# Mutating a nanobody against a DUF4326 protein

The nanobody covers a largely helical surface of a DUF4326 domain-containing protein from Phaeodactylibacter sp., where charged and hydrophobic side chains lie side by side, along with nearby loops and the C-terminal tail. All structures and outcomes here are computed predictions, untested by experiment.

Target sequence: MPKRIHRKTRYTKLPEGAVLVTRGSRWGNPFRLVEHGGEYTREESIRLYREYIIKKIREEPERYDLSLLRGKDLACSCKLEELCHGDVLLELANGPAFA

Starting nanobody: QVQLQESGGGLVQAGGSLRLSCAASGRTSSIILMGWYRQAPGKERELVATIIGRKPPSYADSVRGRFTIARDNAKNTVYLQMNSLNPEDTAVYYCNALSFDRRRGRTYDYWGQGTQVTVSS

Computed backbone of the complex, before any changes:
Amino acid sequence: MPKRIHRKTRYTKLPEGAVLVTRGSRWGNPFRLVEHGGEYTREESIRLYREYIIKKIREEPERYDLSLLRGKDLACSCKLEELCHGDVLLELANGPAFA
Amino acid sequence: QVQLQESGGGLVQAGGSLRLSCAASGRTSSIILMGWYRQAPGKERELVATIIGRKPPSYADSVRGRFTIARDNAKNTVYLQMNSLNPEDTAVYYCNALSFDRRRGRTYDYWGQGTQVTVSS
Repeated sequence: MPKRIHRKTRYTKLPEGAVLVTRGSRWGNPFRLVEHGGEYTREESIRLYREYIIKKIREEPERYDLSLLRGKDLACSCKLEELCHGDVLLELANGPAFA
Repeated sequence: QVQLQESGGGLVQAGGSLRLSCAASGRTSSIILMGWYRQAPGKERELVATIIGRKPPSYADSVRGRFTIARDNAKNTVYLQMNSLNPEDTAVYYCNALSFDRRRGRTYDYWGQGTQVTVSS
């Protein structure tokens, strides 16, 4: 099953086929956490990201093509025990709504 | 393709409740997300609630604690239970489905025709 990968540093070598979903990628979360100099709690950031990414997929379907993520492990800087925008992406790419 | 049919709208007094239903038909196995949006006159359509896979539902701040989205997988139907309604909830409510066609690698966005909810003071 596709999973999140914690990327400790930019030098961390990713497994083959993993996709970066960090801030520098098209999949990045623009709602920065207070702990990183932003204005959002983790829960708020992820809720806003969910609405944001759905809108991006709707408005720019070629750029935000879920086939790029489906079946792929997703790498971000968030710790695995923390909620992360990568969890939203995993669910959208790999899960049906009526499962 | 997917078809969406809303029902349950109407006129209700402030403080009252309504339950909206949205039945999905067609290629429902490709649906990855269902939700409710609303649009008041002169305003942009805004997200009210969504359900994705097995994750907890997500709600707009303005409806959190008052509205509940739920699903009936056997009927391919989602519901929006709206409690403690106030006049600011007056809007056309639209059911939405986002589908993902794995063969084409494309997402498709489907909307119902909308159902009017009017909350009088």

Numbering is sequential along each chain rather than by an antibody scheme. Mutations are always in the binder, and each round starts from the running best.

1. In CDR3, Leu98 grazes target Ile57, while Thr107 rests against target Ile57 and Leu66. What do Leu98→Val and Thr107→Val do? Result: The pair is predicted to weaken binding and is dropped. No reliable pose emerges, so contacts cannot explain the loss.

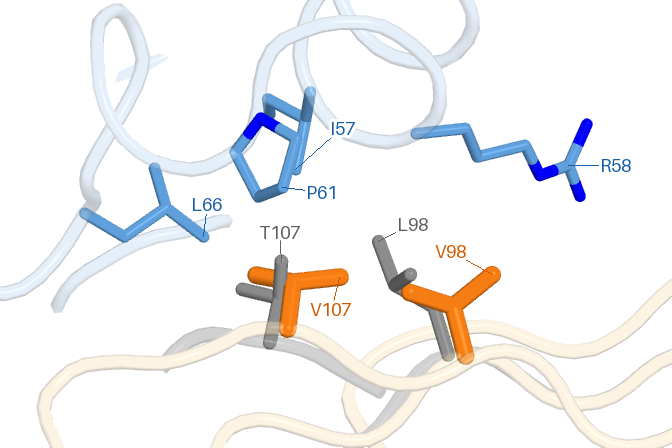
Leu98→Val and Thr107→Val near target Ile57, Arg58 and Leu66, with old side chains gray, new ones orange and target residues blue. In every panel, a dashed line is a polar contact in that particular model; the text counts only contacts that most of the models share.

2. Also in CDR3, Phe100 lies against target Leu66, Ser67 and Arg70, and Gly105 skims target Asp65 and Ser67. How do Phe100→Met and Gly105→Pro fare? Result: They are predicted to be harmless but bring no clear gain, and are not kept. Met100 retains the same partners and the Pro105 backbone hydrogen-bonds to target Ser67, while binder Arg102 stops packing against target Arg70. Methionine, long and hydrophobic, may be a fair substitute for the ring.

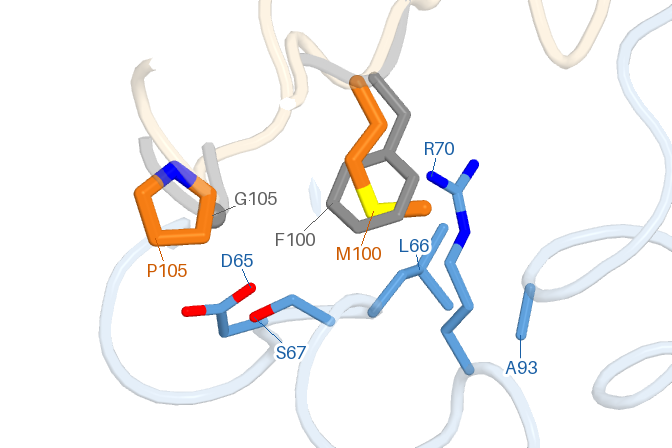
Phe100→Met and Gly105→Pro beside target Asp65, Leu66, Ser67 and Arg70.

3. Met34 in CDR1 touches Phe98 in the target's tail. What follows from Met34→Leu? Result: This mutation is predicted to strengthen binding and joins the running best. Leu34 meets both Ala97 and Phe98 of the target. In the binder framework, Ala24 and Asn76 gain contact with target Phe98 as Val78 loses it, and Asn73 reaches target Ala99. The shorter, branched leucine probably lets the tail settle more snugly.

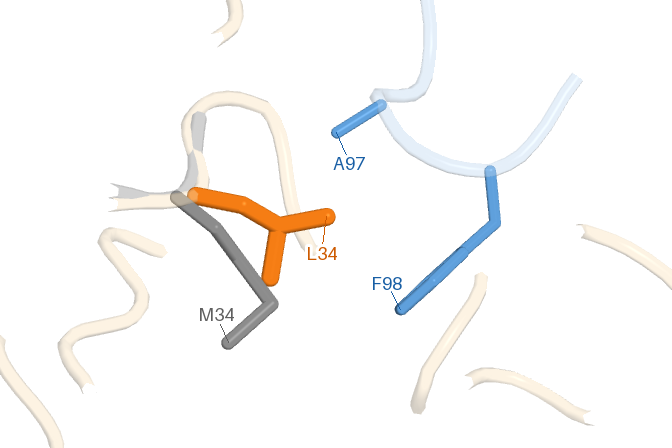
Met34→Leu with target Ala97 and Phe98.

4. In CDR1, Ile31 shares a backbone hydrogen bond with target Ala97 and touches target Phe98, Ile32 brushes target Leu66, Leu92, Gly95 and Ala97, and Leu34 holds the tail. What happens with Ile31→Phe, Ile32→Leu and Leu34→Val? Result: The set is predicted to be very harmful and is discarded. It yields no dependable pose. Reshaping these side chains may spoil the tail's seat, though no single mutation can be blamed.

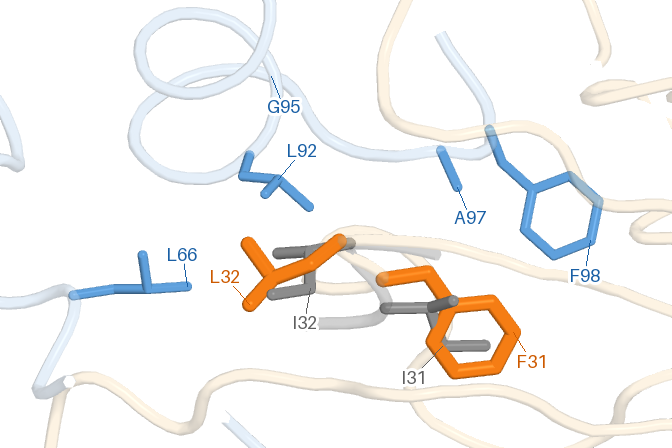
Ile31→Phe and Ile32→Leu, laid onto the earlier pose, near target Leu92, Ala97 and Phe98.

5. With Ile32 again making only light contacts and Leu34 against target Ala97 and Phe98, what do Ile32→Val and Leu34→Lys do? Result: Binding is predicted to weaken sharply, so the running best stands. The binder cannot be placed with confidence. One plausible cause is the cost of burying a charged lysine beside the nonpolar tail.

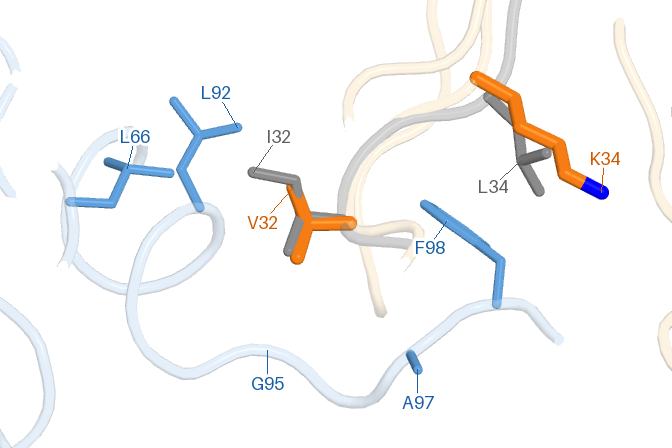
Ile32→Val and Leu34→Lys with target Leu66, Leu92, Ala97 and Phe98.

6. Ile52 in CDR2 contacts target Arg50, Ile54, Glu91 and Leu92, while Leu98 only just reaches target Ile57 and Arg58. How do Ile52→Leu and Leu98→Phe fare? Result: Together they are predicted to strengthen binding greatly, and both are carried forward. Leu52 trades target Ile54 for Val88, and binder Phe98 presses against target Ile57 and Arg58, although binder Leu47, Ser58 and Thr107 lose some packing. The larger ring probably fills space that leucine left open, but the credit cannot be divided.

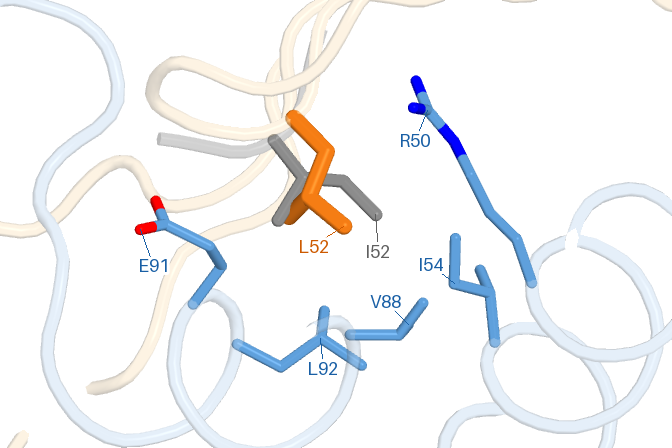
Ile52→Leu among target Arg50, Ile54, Val88, Glu91 and Leu92.

7. Leu52 now sits among target Arg50, Val88, Glu91 and Leu92, Ser58 skims target Arg47, Arg50 and Glu51, and Phe100 covers target Leu66, Ser67 and Arg70. What about Leu52→Tyr, Ser58→Lys and Phe100→Gln? Result: Predicted to be very harmful, the trio gives no trustworthy pose and is dropped. Tyrosine may be too bulky, lysine may be repelled by the arginines, or glutamine may be too polar.

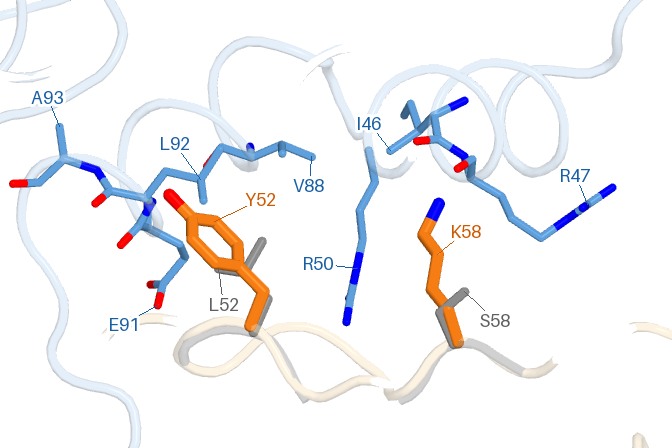
Leu52→Tyr and Ser58→Lys, laid onto the earlier pose, near target Arg47, Arg50, Val88 and Leu92.

8. Leu34 holds the target's tail, the backbone of CDR2 Arg54 hydrogen-bonds to target Glu91, and Phe100 covers the patch around target Leu66. What do Leu34→Phe, Arg54→Ala and Phe100→Leu do? Result: They are predicted to weaken binding severely, and none is kept. A ring at position 34 could crowd the tail, but without a reliable pose this is conjecture.

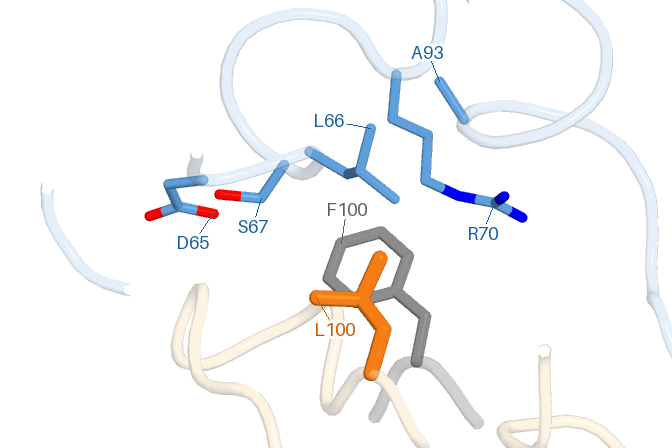
Phe100→Leu beside target Leu66, Ser67 and Arg70.

9. Arg54 bonds through its backbone to target Glu91, and binder Phe98 leans on target Ile57 and Arg58. What comes of Arg54→Tyr and Phe98→Tyr? Result: This pair is predicted to be highly harmful and is set aside. No convincing pose is found. The added hydroxyl at position 98 might fit poorly, though the other tyrosine could equally be responsible.

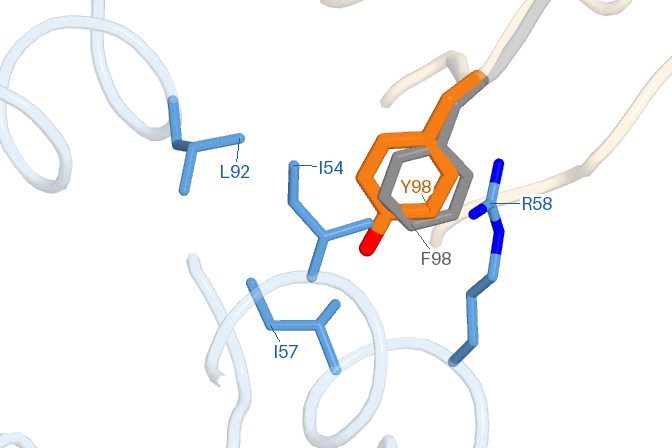
Phe98→Tyr, laid onto the earlier pose, near target Ile54, Ile57 and Arg58.

10. Lys55 in CDR2 lies along target Asp87 and Glu91, Phe100 covers the target's Leu66 patch, and Asp109 in CDR3 forms a salt bridge with target Arg58. How do Lys55→Ala, Phe100→Leu and Asp109→Ser fare? Result: Binding is predicted to weaken greatly, and the running best stays. The pose is uncertain, but serine cannot supply the salt bridge's charge, and the smaller side chains presumably offer less packing.

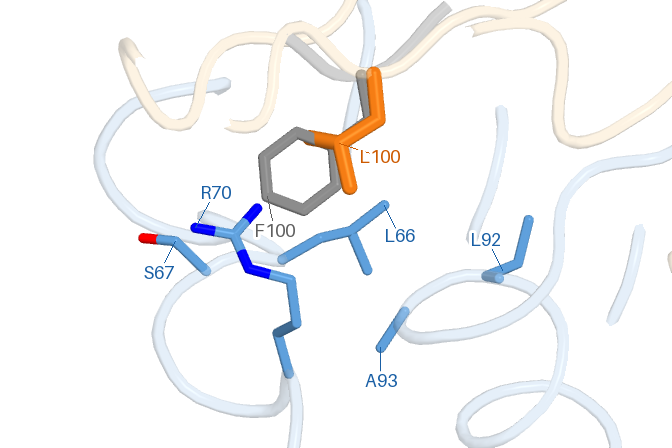
Phe100→Leu with target Leu66, Ser67, Arg70 and Leu92.

11. Gly53 in CDR2 makes glancing contact with target Glu91, Pro96 and Ala97. What does Gly53→Arg do? Result: It is predicted to be harmful and is not retained. Arg53 reaches target Pro96 and Ala99, and packing is gained elsewhere, while binder Leu52 loses target Glu91. These contacts do not readily explain the outcome; perhaps the loop needs glycine's backbone freedom.

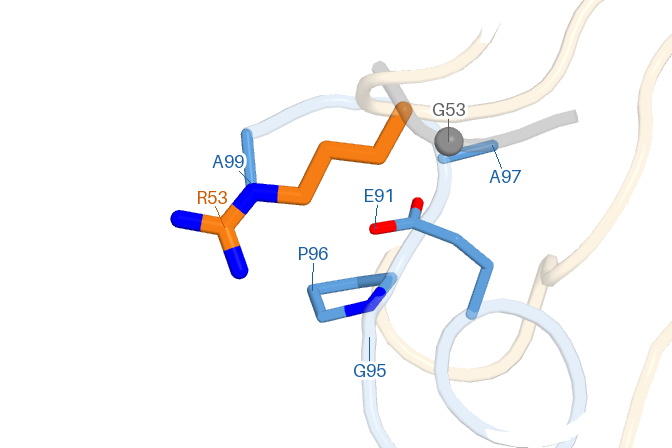
Gly53→Arg near target Glu91, Pro96 and Ala99.

12. Lys55 contacts target Asp87 and Glu91, Ser58 skims target Arg47, Arg50 and Glu51, and Arg106 in CDR3 has no consistent partner. What happens with Lys55→Leu, Ser58→Gln and Arg106→Lys? Result: The combination is predicted to be helpful and becomes the running best. Leu55 keeps both partners and adds target Val88, Gln58 lies against target Arg47 and Arg50, and Lys106 remains unengaged. Fuller CDR2 packing is the likely reason, although no mutation is tested alone.

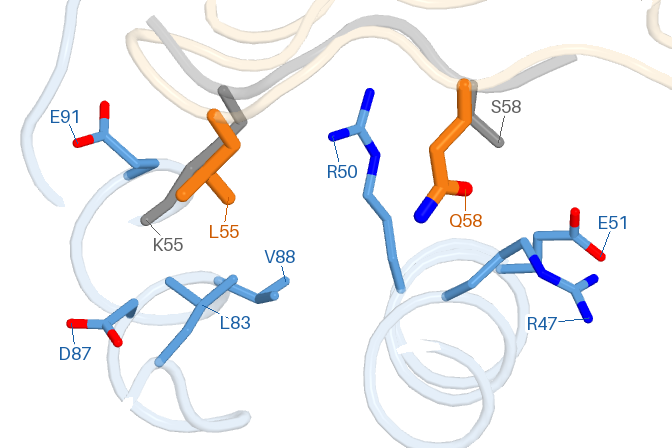
Lys55→Leu and Ser58→Gln with target Arg47, Arg50, Asp87, Val88 and Glu91.

13. Ile51 in CDR2 grazes target Arg50, and Phe100 now rests on target Leu66 and Ser67. What follows from Ile51→Val and Phe100→Ser? Result: The two are predicted to weaken binding and are dropped. Val51 still grazes target Arg50, but Ser100 scarcely reaches target Leu66. Binder Arg102 gains hydrogen bonds to the target backbone at Ser67, Leu92 and Ala93, which apparently fail to make up for the lost hydrophobic cover.

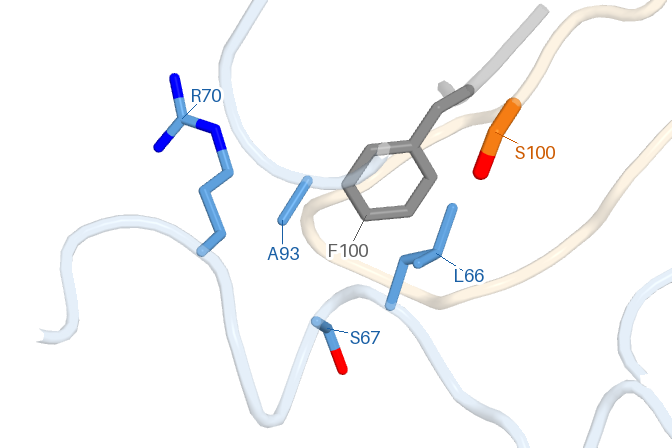
Phe100→Ser beside target Leu66, Ser67 and Ala93.

14. Ser29 in CDR1 brushes target Pro96, binder Phe98 meets target Ile57 and Arg58, and Phe100 meets target Leu66 and Ser67. What do Ser29→Thr, Phe98→Gln and Phe100→Val do? Result: They are predicted to be very harmful, leaving the running best unchanged. No dependable pose emerges. Removing both rings plausibly strips CDR3 of much of its nonpolar contact.

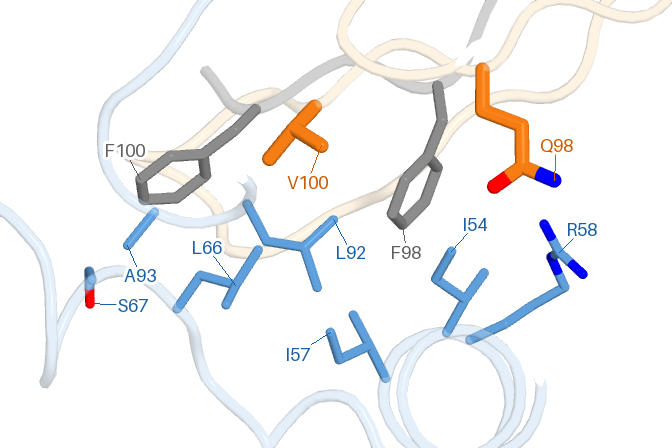
Phe98→Gln and Phe100→Val near target Ile57, Arg58, Leu66 and Ser67.

15. Gly105 lightly touches target Asp65 and Ser67. How does Gly105→Ser fare? Result: The mutation is predicted to be harmless, with no clear benefit, and is not adopted. Ser105 makes the same faint contacts, suggesting a tolerant position at the interface's edge.

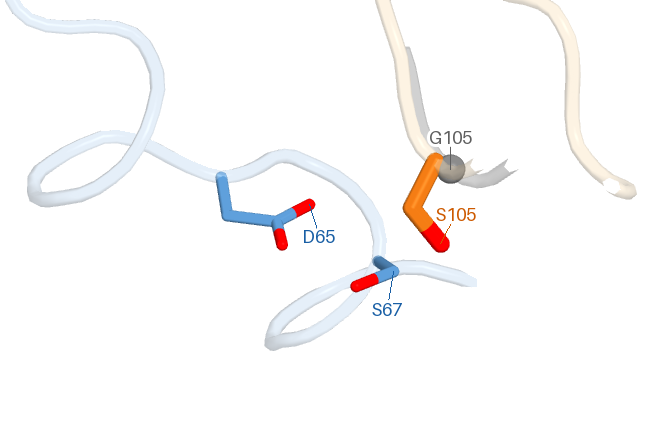
Gly105→Ser with target Asp65 and Ser67.

16. Leu34 nestles against target Ala97 and Phe98. What does Leu34→His do? Result: Histidine is predicted to weaken binding, so leucine stays. His34 keeps only target Phe98. Despite some new contacts elsewhere, binder Ala24, Ile31 and Leu52 lose packing against target Phe98, Ala97 and Val88, respectively. A flat, polar ring seems to seat the tail less well.

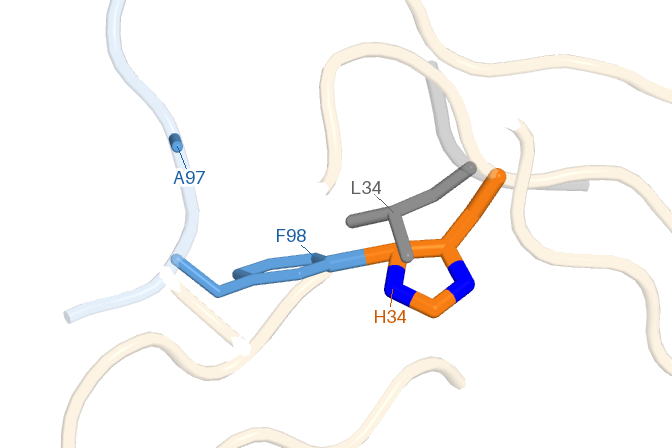
Leu34→His beside target Ala97 and Phe98.

17. Ser29 skims target Pro96, while binder Phe98 and Phe100 cover target Ile57, Arg58, Leu66 and Ser67 between them. What comes of Ser29→Ile, Phe98→His and Phe100→Leu? Result: Binding is predicted to weaken drastically, and the set is discarded. The binder shifts: Ile29 grazes target Ala97 and Phe98, His98 moves to target Ile54, and Leu100 keeps only target Leu66. Binder Ala24, Ile31 and Leu34 lose tail contacts, suggesting that the two phenylalanines may help position the whole nanobody.

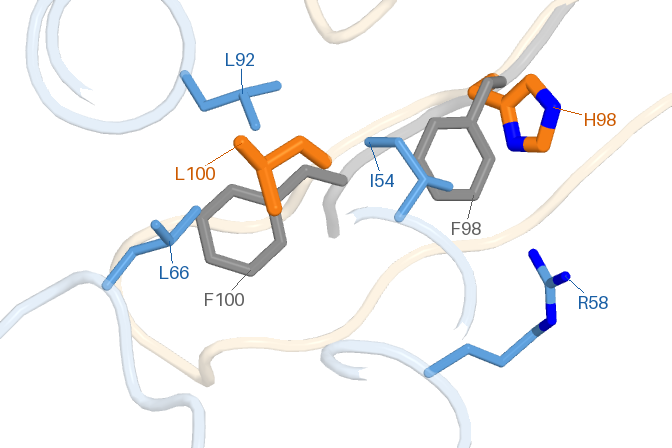
Phe98→His and Phe100→Leu, with the old binder laid onto the new pose, near target Ile54, Arg58 and Leu66.

18. Leu34 contacts target Ala97 and Phe98, and Leu52 contacts target Arg50, Val88, Glu91 and Leu92. What happens when Leu34→Met and Leu52→Ile restore the starting residues? Result: The reversal is predicted to be harmful and is not kept. Met34 loses target Ala97 and Ile52 loses target Val88, while binder Ile31 gives up its backbone hydrogen bond to the tail. A few contacts appear elsewhere, but side-chain shape seems to matter even among similarly sized hydrophobic residues.

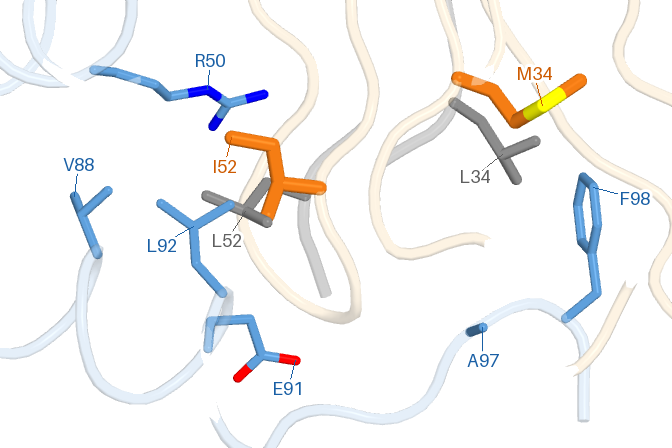
Leu34→Met and Leu52→Ile with target Arg50, Val88, Ala97 and Phe98.

The best design overall comes from round 12 and carries Met34→Leu, Ile52→Leu, Lys55→Leu, Ser58→Gln, Leu98→Phe and Arg106→Lys. Its interface is modelled with confidence, and it is predicted to bind far better than the start.

Final nanobody: QVQLQESGGGLVQAGGSLRLSCAASGRTSSIILLGWYRQAPGKERELVATILGRLPPQYADSVRGRFTIARDNAKNTVYLQMNSLNPEDTAVYYCNAFSFDRRRGKTYDYWGQGTQVTVSS

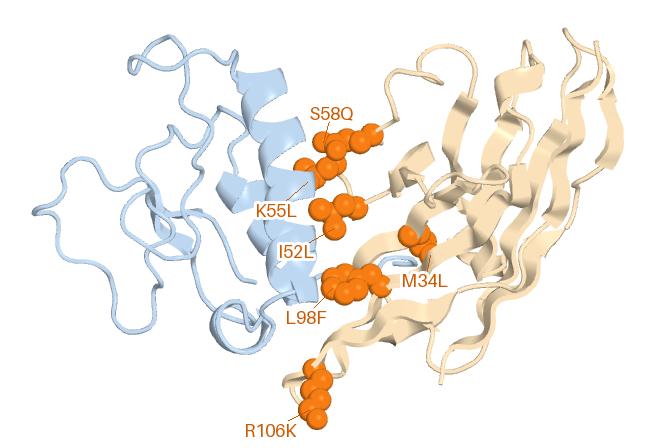
The final complex, with the target pale blue, the binder pale orange and side chains that differ from the start as orange spheres.

The predictions favor a binder that grips three parts of this target. For the target's tail, they favor leucine at binder position 34, alongside Ile31 and its backbone hydrogen bond. For the helical face around target Arg50, Val88 and Glu91, they favor leucines at binder positions 52 and 55 with a neutral glutamine at 58. For target Ile57, Arg58 and Leu66, they favor large hydrophobic side chains in CDR3: phenylalanine at 98, and phenylalanine or possibly methionine at 100. Binder Tyr37, Asn96 and Asp109 supply polar partners for target Arg58.

The clearest things to avoid, each tested alone, are histidine at binder position 34 and arginine in place of Gly53. Mutations tested only in combination also argue, less firmly, against charge or extra bulk at 34, tyrosine at 52, smaller or more polar side chains at 98 and 100, and loss of the Asp109 salt bridge.